# Designing a nanobody against a STAS/SEC14 domain-containing protein

The target, a STAS/SEC14 domain-containing protein from Cytophagales: MQTLFSSAYLYIYLHRTTHPTLELHWLDFVPSADFRACIDELMRLARAHQAKALIADNRLLRALRQADLQWSGDVVFRGLSELGGQRFAAVESLDAMNRMGVQALVATVIPDTALTSQFFTTIEEARAWATAPL

The starting nanobody, numbered sequentially along the chain: EVKLVESGGGLVQPGGSLRLSCAASGFTSGIIRMAWYRQTPGKQRDLVADIIKGVIIDYGDSVKGRFTISRDNTKNTVYLQMNSLKPEDTAVYYCTAVRRRPSGGFSVDESWGQGTQVTVSS

Backbone model:
């Protein structure tokens, strides 16, 4: 697993096993402008590496502003689908508001995309599912 | 500035155990990631284990199930418990820390220790 991005808010790792998979580790609350900058960098890396799957480790991510959450869903899920991405795995946040927000976002946006999504409580299960042969 | 001091390396027989320590000092309140890397002669540094804000993120494939990373936040110290050691685990082990800048914002600073030698031989 290779580190592609390091910041105060987000780490992004690359799995190169069966297909390119990006793995995100959110670190805490993130201010709106920095959240959007992180998402822009994610999409740059997803495009550069032709990501087929995305793992979001949201365990430490706090509640997001609704506008940021909606914007990120539109940018990430639709963008990943347009790049040929197929899977979105989320390790659920310990923050109940974040869990509810992300679940609603997935239910609203994913059906309009080519992505399949699944929620997990452990990173190991998320990795096994996301990196399994397509 | 964060300073890192590794300890606990040495010579051990195959199947043995060692516990490495990495003590952080200086501006430690902003540390967000600590990790162990190892370097064998003629190779690049490989990730052994990392921990972000107390959450274990990854282990290298060759050490998974044998090595355990942990962090004592009260001492700003990260540990690597190495069990079932093999000759291929022979390397210099480096500790690293990533810290938020005091000015805040997006950017981080990375610090490295000088390394501790682990030698596994019969």
């Amino acid at each position: 697993m290779q580190t592609l991005f390091s910041s105060a808010y987000l780490y992004i790792y690359l799995h190169r096993t069966t297909h390119p998979t990006l793995e995100l580790h959110w670190l805490d609350f993130v201010p709106s402008a920095d959240f959007r900058a992180c998402i822009d960098e994610l999409m740059r890396l997803a495009r550069a590496h032709q990501a087929k799957a995305l793992i979001a480790d949201n365990r430490l991510l706090r509640a997001l502003r609704q506008a940021d959450l909606q914007w990120s869903g539109d940018v990430v899920f639709r963008g990943l689908s347009e790049l040929g991405g197929q899977r979105f795995a989320a390790v659920e946040s310990l923050d109940a508001m974040n869990r509810m927000g992300v679940q609603a976002l997935v239910a609203t946006v994913i059906p309009d995309t080519a992505l399949t999504s699944q929620f997990f409580t452990t990173i190991e299960e998320a990795r096994a599912w996301a990196t399994a042969p397509l | 500035e964060v300073k890192l001091v590794e300890s606990g390396g040495g010579l051990v027989q195959p199947g043995g155990s060692l516990r490495l320590s990495c003590a952080a000092s200086g501006f430690t309140s902003g540390i967000i990631r600590m990790a162990w890397y190892r370097q064998t002669p003629g190779k690049q540094r490989d990730l052994v284990a990392d921990i972000i804000k107390g959450v274990i993120i990854d282990y290298g494939d060759s050490v998974k199930g044998r090595f355990t990373i942990s962090r004592d936040n009260t001492k700003n110290t990260v540990y690597l418990q190495m069990n079932s050691l093999k000759p291929e685990d022979t390397a210099v082990y480096y500790c690293t820390a990533v810290r938020r800048r005091p000015s805040g914002g997006f950017s981080v600073d990375e610090s490295w220790g000088q390394g501790t030698q682990v030698t596994v031989s019969s």

All structures and binding outcomes here are computed predictions, not measurements.

## Design 1: R33E

The starting nanobody is the first template, the running best against which a design is compared. Its CDR1 residue R33 rests against target Y11. What does reversing the charge do?

Result: The mutation is predicted to be neutral and is not kept. E33 still touches target Y11 and adds a hydrogen bond to it. Binder K53 gains a hydrogen bond to the target L27 backbone, while binder D58 loses its salt bridge to target R127, so gains and losses may cancel.

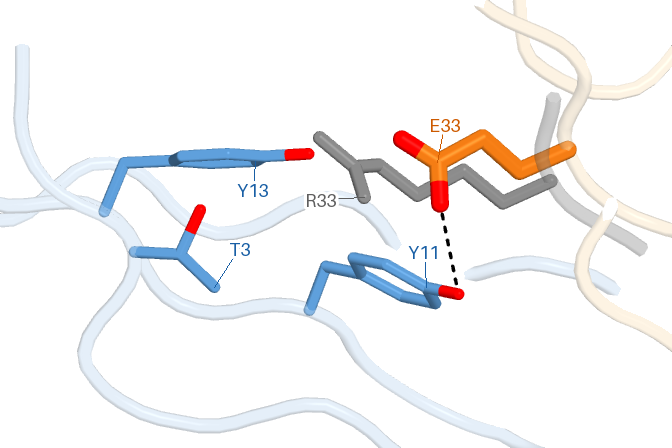
R33E near target T3, Y11 and Y13, with the old side chain gray, the new one orange and target residues blue. The close-ups each come from a single predicted structure, whose polar contacts are dashed; the text follows the consensus of the predictions, so the two can differ.

## Design 2: G105T

G105 in CDR3 only grazes target A8 and Y9. How does threonine fare here?

Result: G105T is predicted to be deleterious, and glycine stays. The complex cannot be modelled reliably, so contacts offer no explanation. The loop may need glycine's flexibility.

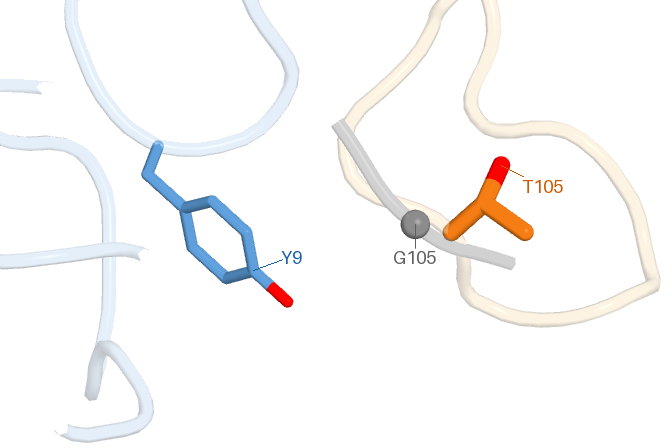
G105T beside target Y9.

## Design 3: D58I

D58 in CDR2 touches target M1 and forms a salt bridge with target R127. What happens when it becomes hydrophobic?

Result: D58I is predicted to stabilize the complex, and this design becomes the template. I58 lies against target M1 and Y13, and binder I56 takes over from I57 against target H25. The added nonpolar contact apparently outweighs losing the salt bridge, binder I57's backbone hydrogen bond to target R127, and binder I32's packing against target A8.

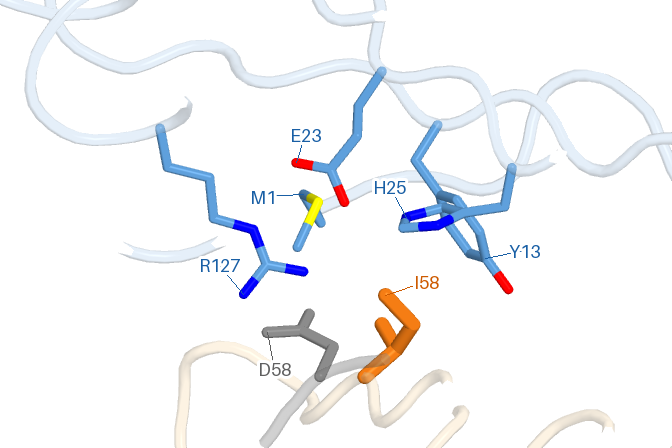
D58I among target M1, Y13, E23, H25 and R127.

## Design 4: F106G

F106 in CDR3 contacts target F5, S7, Y9, D34, A37 and C38, and shares a backbone hydrogen bond with target A8. What follows from removing its side chain?

Result: The change is predicted to destabilize the complex and is dropped. G106 keeps only the backbone bond. The lost packing, perhaps together with a looser loop, is the likely cost.

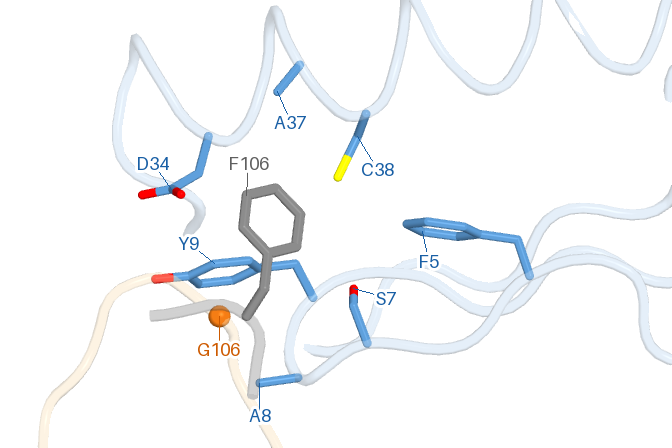
F106G with target F5, S7, A8, Y9, D34, A37 and C38.

## Design 5: D50F

D50 in CDR2 hydrogen-bonds to target Y13. How does an aromatic ring compare?

Result: Phenylalanine is predicted to be deleterious, so D50 remains. F50 leans on target Y13 but cannot form the hydrogen bond, which suggests that this tyrosine needs a polar partner here.

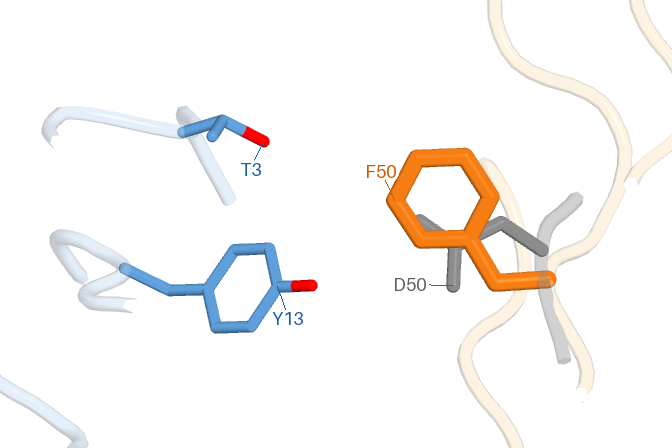
D50F near target T3 and Y13.

## Design 6: I32N

I32 in CDR1 lightly brushes target S7, A8 and L27. What does a polar amide do in its place?

Result: A neutral effect is predicted, and the template is unchanged. N32 hydrogen-bonds to target Y11 and touches target L27. Binder R33 gains hydrogen bonds to target T3 and Y13, and binder I52 reaches that same Y13. The cost of stripping water from polar groups may offset these gains.

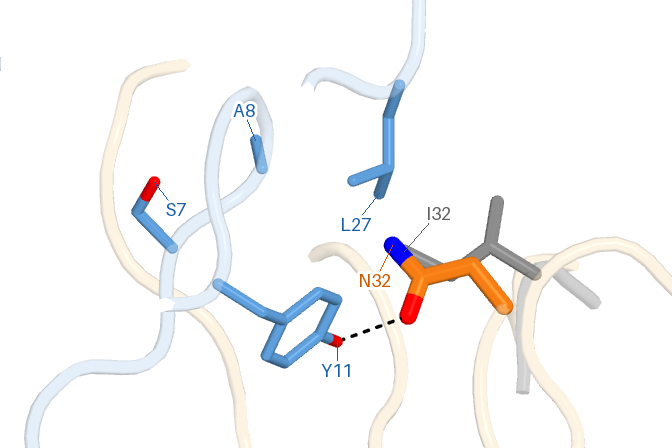
I32N with target S7, A8, Y11 and L27.

## Design 7: K53M

K53 in CDR2 lies along target L27 and L60 and forms a salt bridge with target D28. What is the effect of methionine, similar in shape but uncharged?

Result: K53M is predicted to destabilize the complex strongly and is discarded. M53 keeps both leucine contacts, which points to the missing salt bridge as the cause.

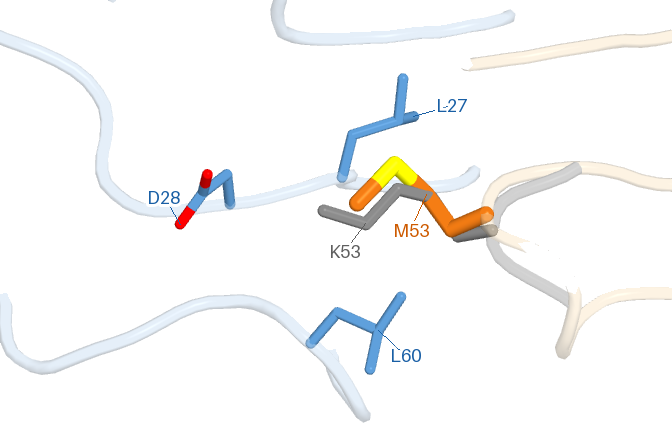
K53M beside target L27, D28 and L60.

## Design 8: I56Q

I56 in CDR2 sits against target H25. How does the longer, polar glutamine fare?

Result: The mutation is predicted to be deleterious, and I56 stays. Q56 leaves target H25 for R59 and L60. New hydrogen bonds form to target M1, Q2 and Y13, but binder I52, K53 and I58 each lose a packing contact. The nanobody seems to settle into a less snug position.

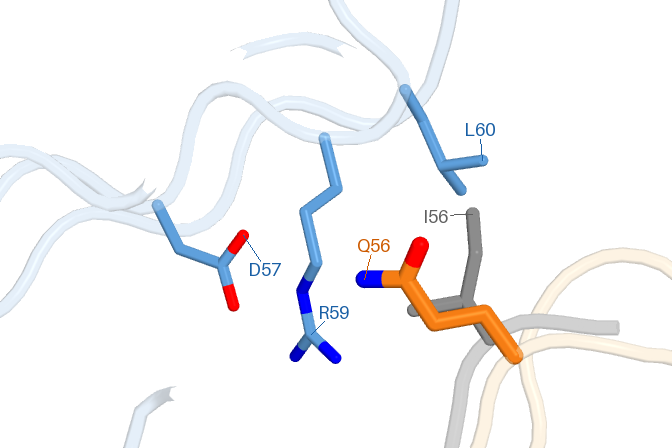
I56Q near target D57, R59 and L60, with the old binder laid onto the new pose.

## Design 9: S107D

S107 in CDR3 makes only glancing contact with target A8. What does a negative charge do here?

Result: S107D is predicted to be neutral and is not carried forward. D107 is just as peripheral, so this side chain probably contributes little to the interface.

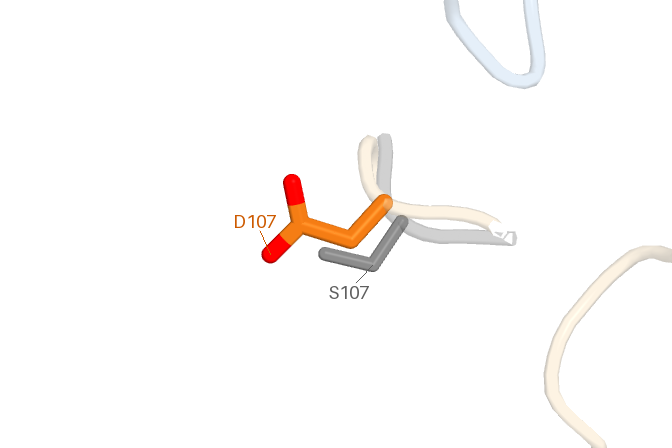
S107D, with no target residue close enough to be drawn.

## Design 10: I56V

Binder I56 contacts target H25. What happens when it stays hydrophobic but loses one carbon?

Result: Valine is predicted to destabilize the complex, leaving the template as it is. V56 touches target L60 instead of H25. Hydrogen bonds appear elsewhere, but binder I58 loses target Y13. Both valine and glutamine give up the histidine contact, suggesting that isoleucine's particular shape matters.

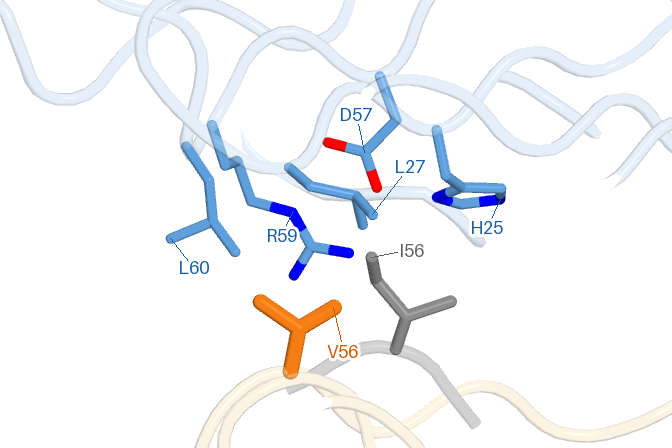
I56V among target H25, L27, D57, R59 and L60.

## Design 11: F106I

Binder F106 spans target F5, S7, Y9, D34, A37 and C38, with its backbone bonded to target A8. How does a smaller, branched hydrophobic residue compare?

Result: F106I is predicted to be beneficial, and the template now carries D58I+F106I. I106 keeps the backbone bond and packs against only target Y9 and C38, while binder I52 gains contact with target Y13. The shorter contact list does not itself explain the gain. Given the glycine result, this site probably needs hydrophobic bulk but accommodates isoleucine more comfortably than a ring.

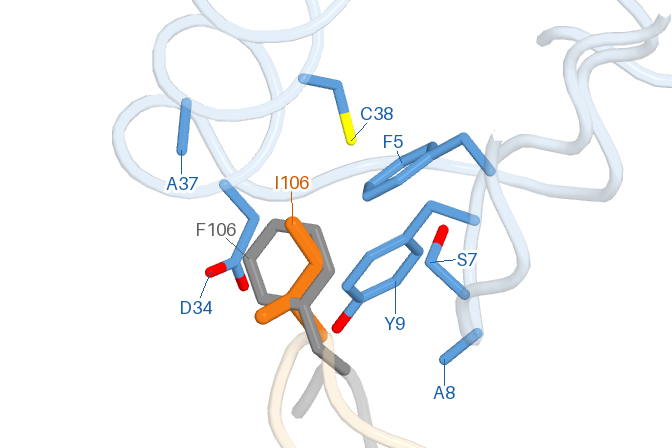
F106I with target F5, S7, A8, Y9, D34, A37 and C38.

## Design 12: V98L

V98 in CDR3 scarcely reaches target S6 and Y11. What does one more carbon do?

Result: The mutation is predicted to be strongly deleterious, so valine remains. L98 meets target Y11 and some contacts form elsewhere, but binder I52 loses target Y13, and binder K53 loses target L27 and L60. The extra bulk may push CDR2 out of place.

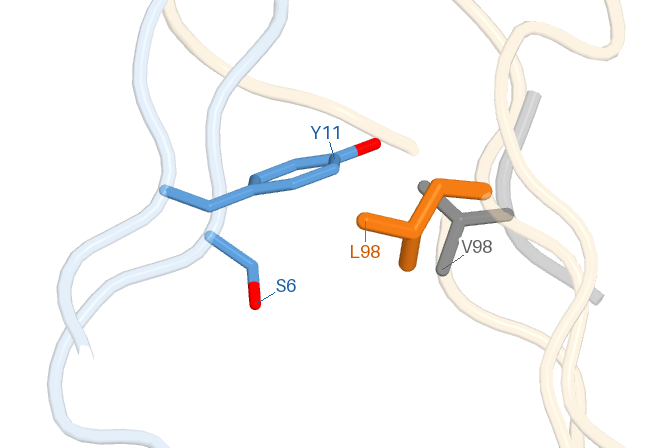
V98L near target S6 and Y11.

## Design 13: V108A

V108 in CDR3 rests on target S7 and A8. What follows from trimming it to alanine?

Result: A large destabilization is predicted, and V108 is retained. A108 touches only target A8. Binder R33 and L47 gain contacts, but I52 loses target Y11 and Y13, and K53 loses target L27. Valine may help seat the whole nanobody.

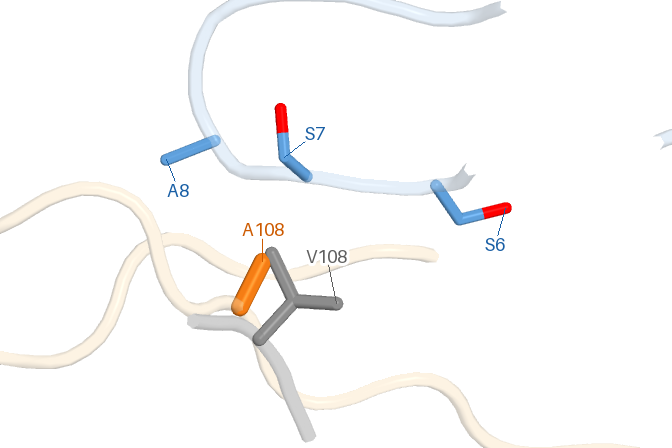
V108A beside target S6, S7 and A8.

## Design 14: I57Q

In the template, CDR2 residue I57 only skims target R127. What is the effect of glutamine here?

Result: I57Q is predicted to destabilize the complex greatly and is dropped. Q57 has no consistent target contact. Despite new hydrogen bonds elsewhere, binder I52 parts from target Y11 and Y13, and binder K53 from target L27. Direct contacts at position 57 do not explain the loss; isoleucine may support the shape of CDR2.

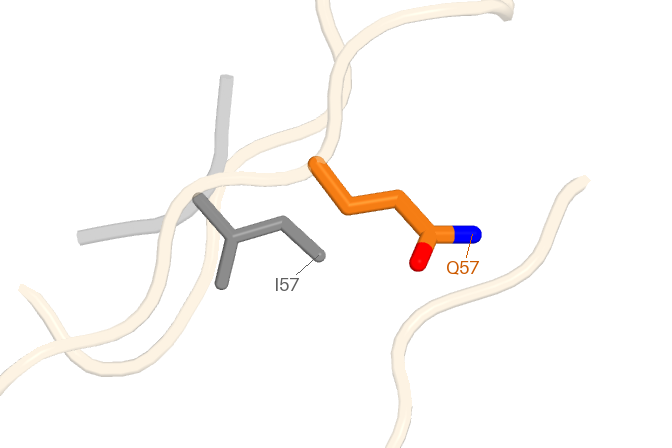
I57Q, with no target residue near enough to be shown.

## Design 15: R100Y

R100 in CDR3 touches target A8, hydrogen-bonds to its backbone and forms a salt bridge with target D28. How does tyrosine compare?

Result: Tyrosine is predicted to be highly deleterious, and arginine stays. Y100 still touches target A8 but makes neither polar interaction, which is probably the main cost. Binder I52 and K53 also lose packing, and new contacts elsewhere apparently do not compensate.

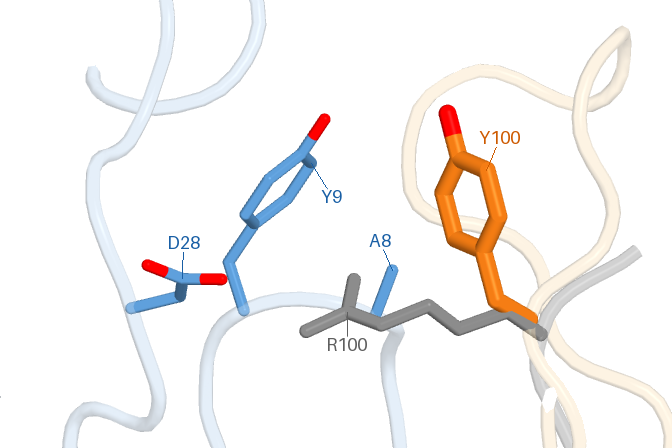
R100Y with target A8, Y9 and D28.

## Design 16: I58M

I58 in CDR2 now contacts target M1, Y13 and H25. What does a longer, more flexible hydrophobic side chain do?

Result: The swap is predicted to be neutral, so the template keeps I58. M58 holds the same contacts and adds target E23 and R127, while binder I52 loses target Y13. Either nonpolar residue seems to cover this patch adequately.

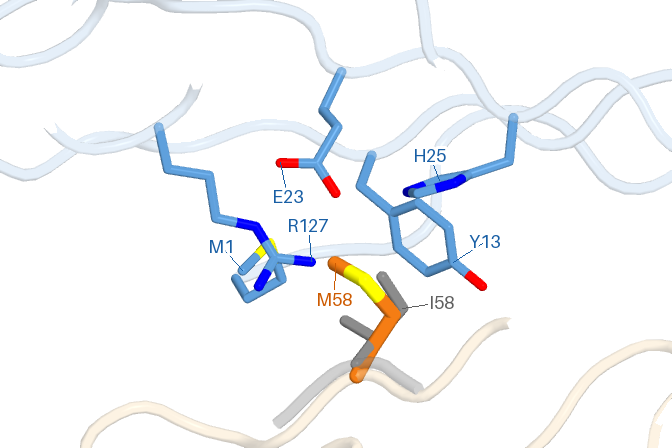
I58M among target M1, Y13, E23, H25 and R127.

## Design 17: I56V

Binder I56 still lies against target H25. How does valine fare on the D58I+F106I template?

Result: Here I56V is predicted to be strongly deleterious and is not kept. V56 again trades target H25 for L60. Hydrogen bonds form elsewhere, but binder I52 loses target Y11 and Y13, and binder K53 loses target L27. This wider disruption may explain why the penalty exceeds that of design 10.

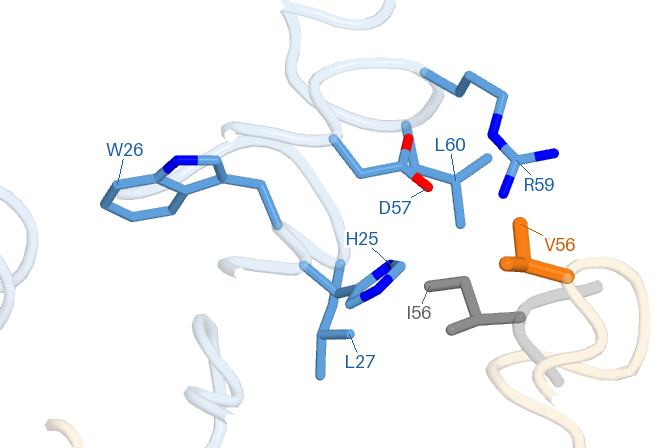
I56V with target H25, W26, L27, D57, R59 and L60.

## What this target wants from a binder

The best design is design 11, D58I+F106I, which is predicted to form a far more stable complex than the starting nanobody.

Its sequence: EVKLVESGGGLVQPGGSLRLSCAASGFTSGIIRMAWYRQTPGKQRDLVADIIKGVIIIYGDSVKGRFTISRDNTKNTVYLQMNSLKPEDTAVYYCTAVRRRPSGGISVDESWGQGTQVTVSS

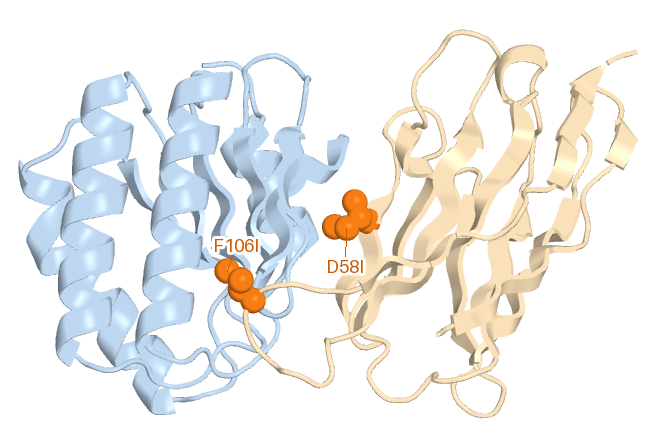
The final complex, with the target pale blue, the binder pale orange and the D58I+F106I side chains as orange spheres.

The predictions favor an interface carried mainly by CDR2 and CDR3. In CDR2, hydrophobic I52, I56 and I58 cover target M1, Y11, Y13, H25 and L27. Position 58 accepts isoleucine or methionine, whereas 56 prefers isoleucine to valine or glutamine. Binder D50 supplies a hydrogen-bond partner for target Y13, and positive charges at binder K53 and R100 pair with target D28.

In CDR3, the predictions favor branched hydrophobic residues: I106 against target Y9 and C38, with its backbone bonded to target A8, and V108 against target S7 and A8. Binder positions 32, 33 and 107 tolerate the mutations tried, without gain.

They disfavor removing either positive charge, placing a ring at binder position 50, cutting 106 to glycine or 108 to alanine, enlarging V98 or G105, and making I57 polar. Even residues that hardly meet the target can matter, and more contacts do not by themselves mean stronger predicted binding.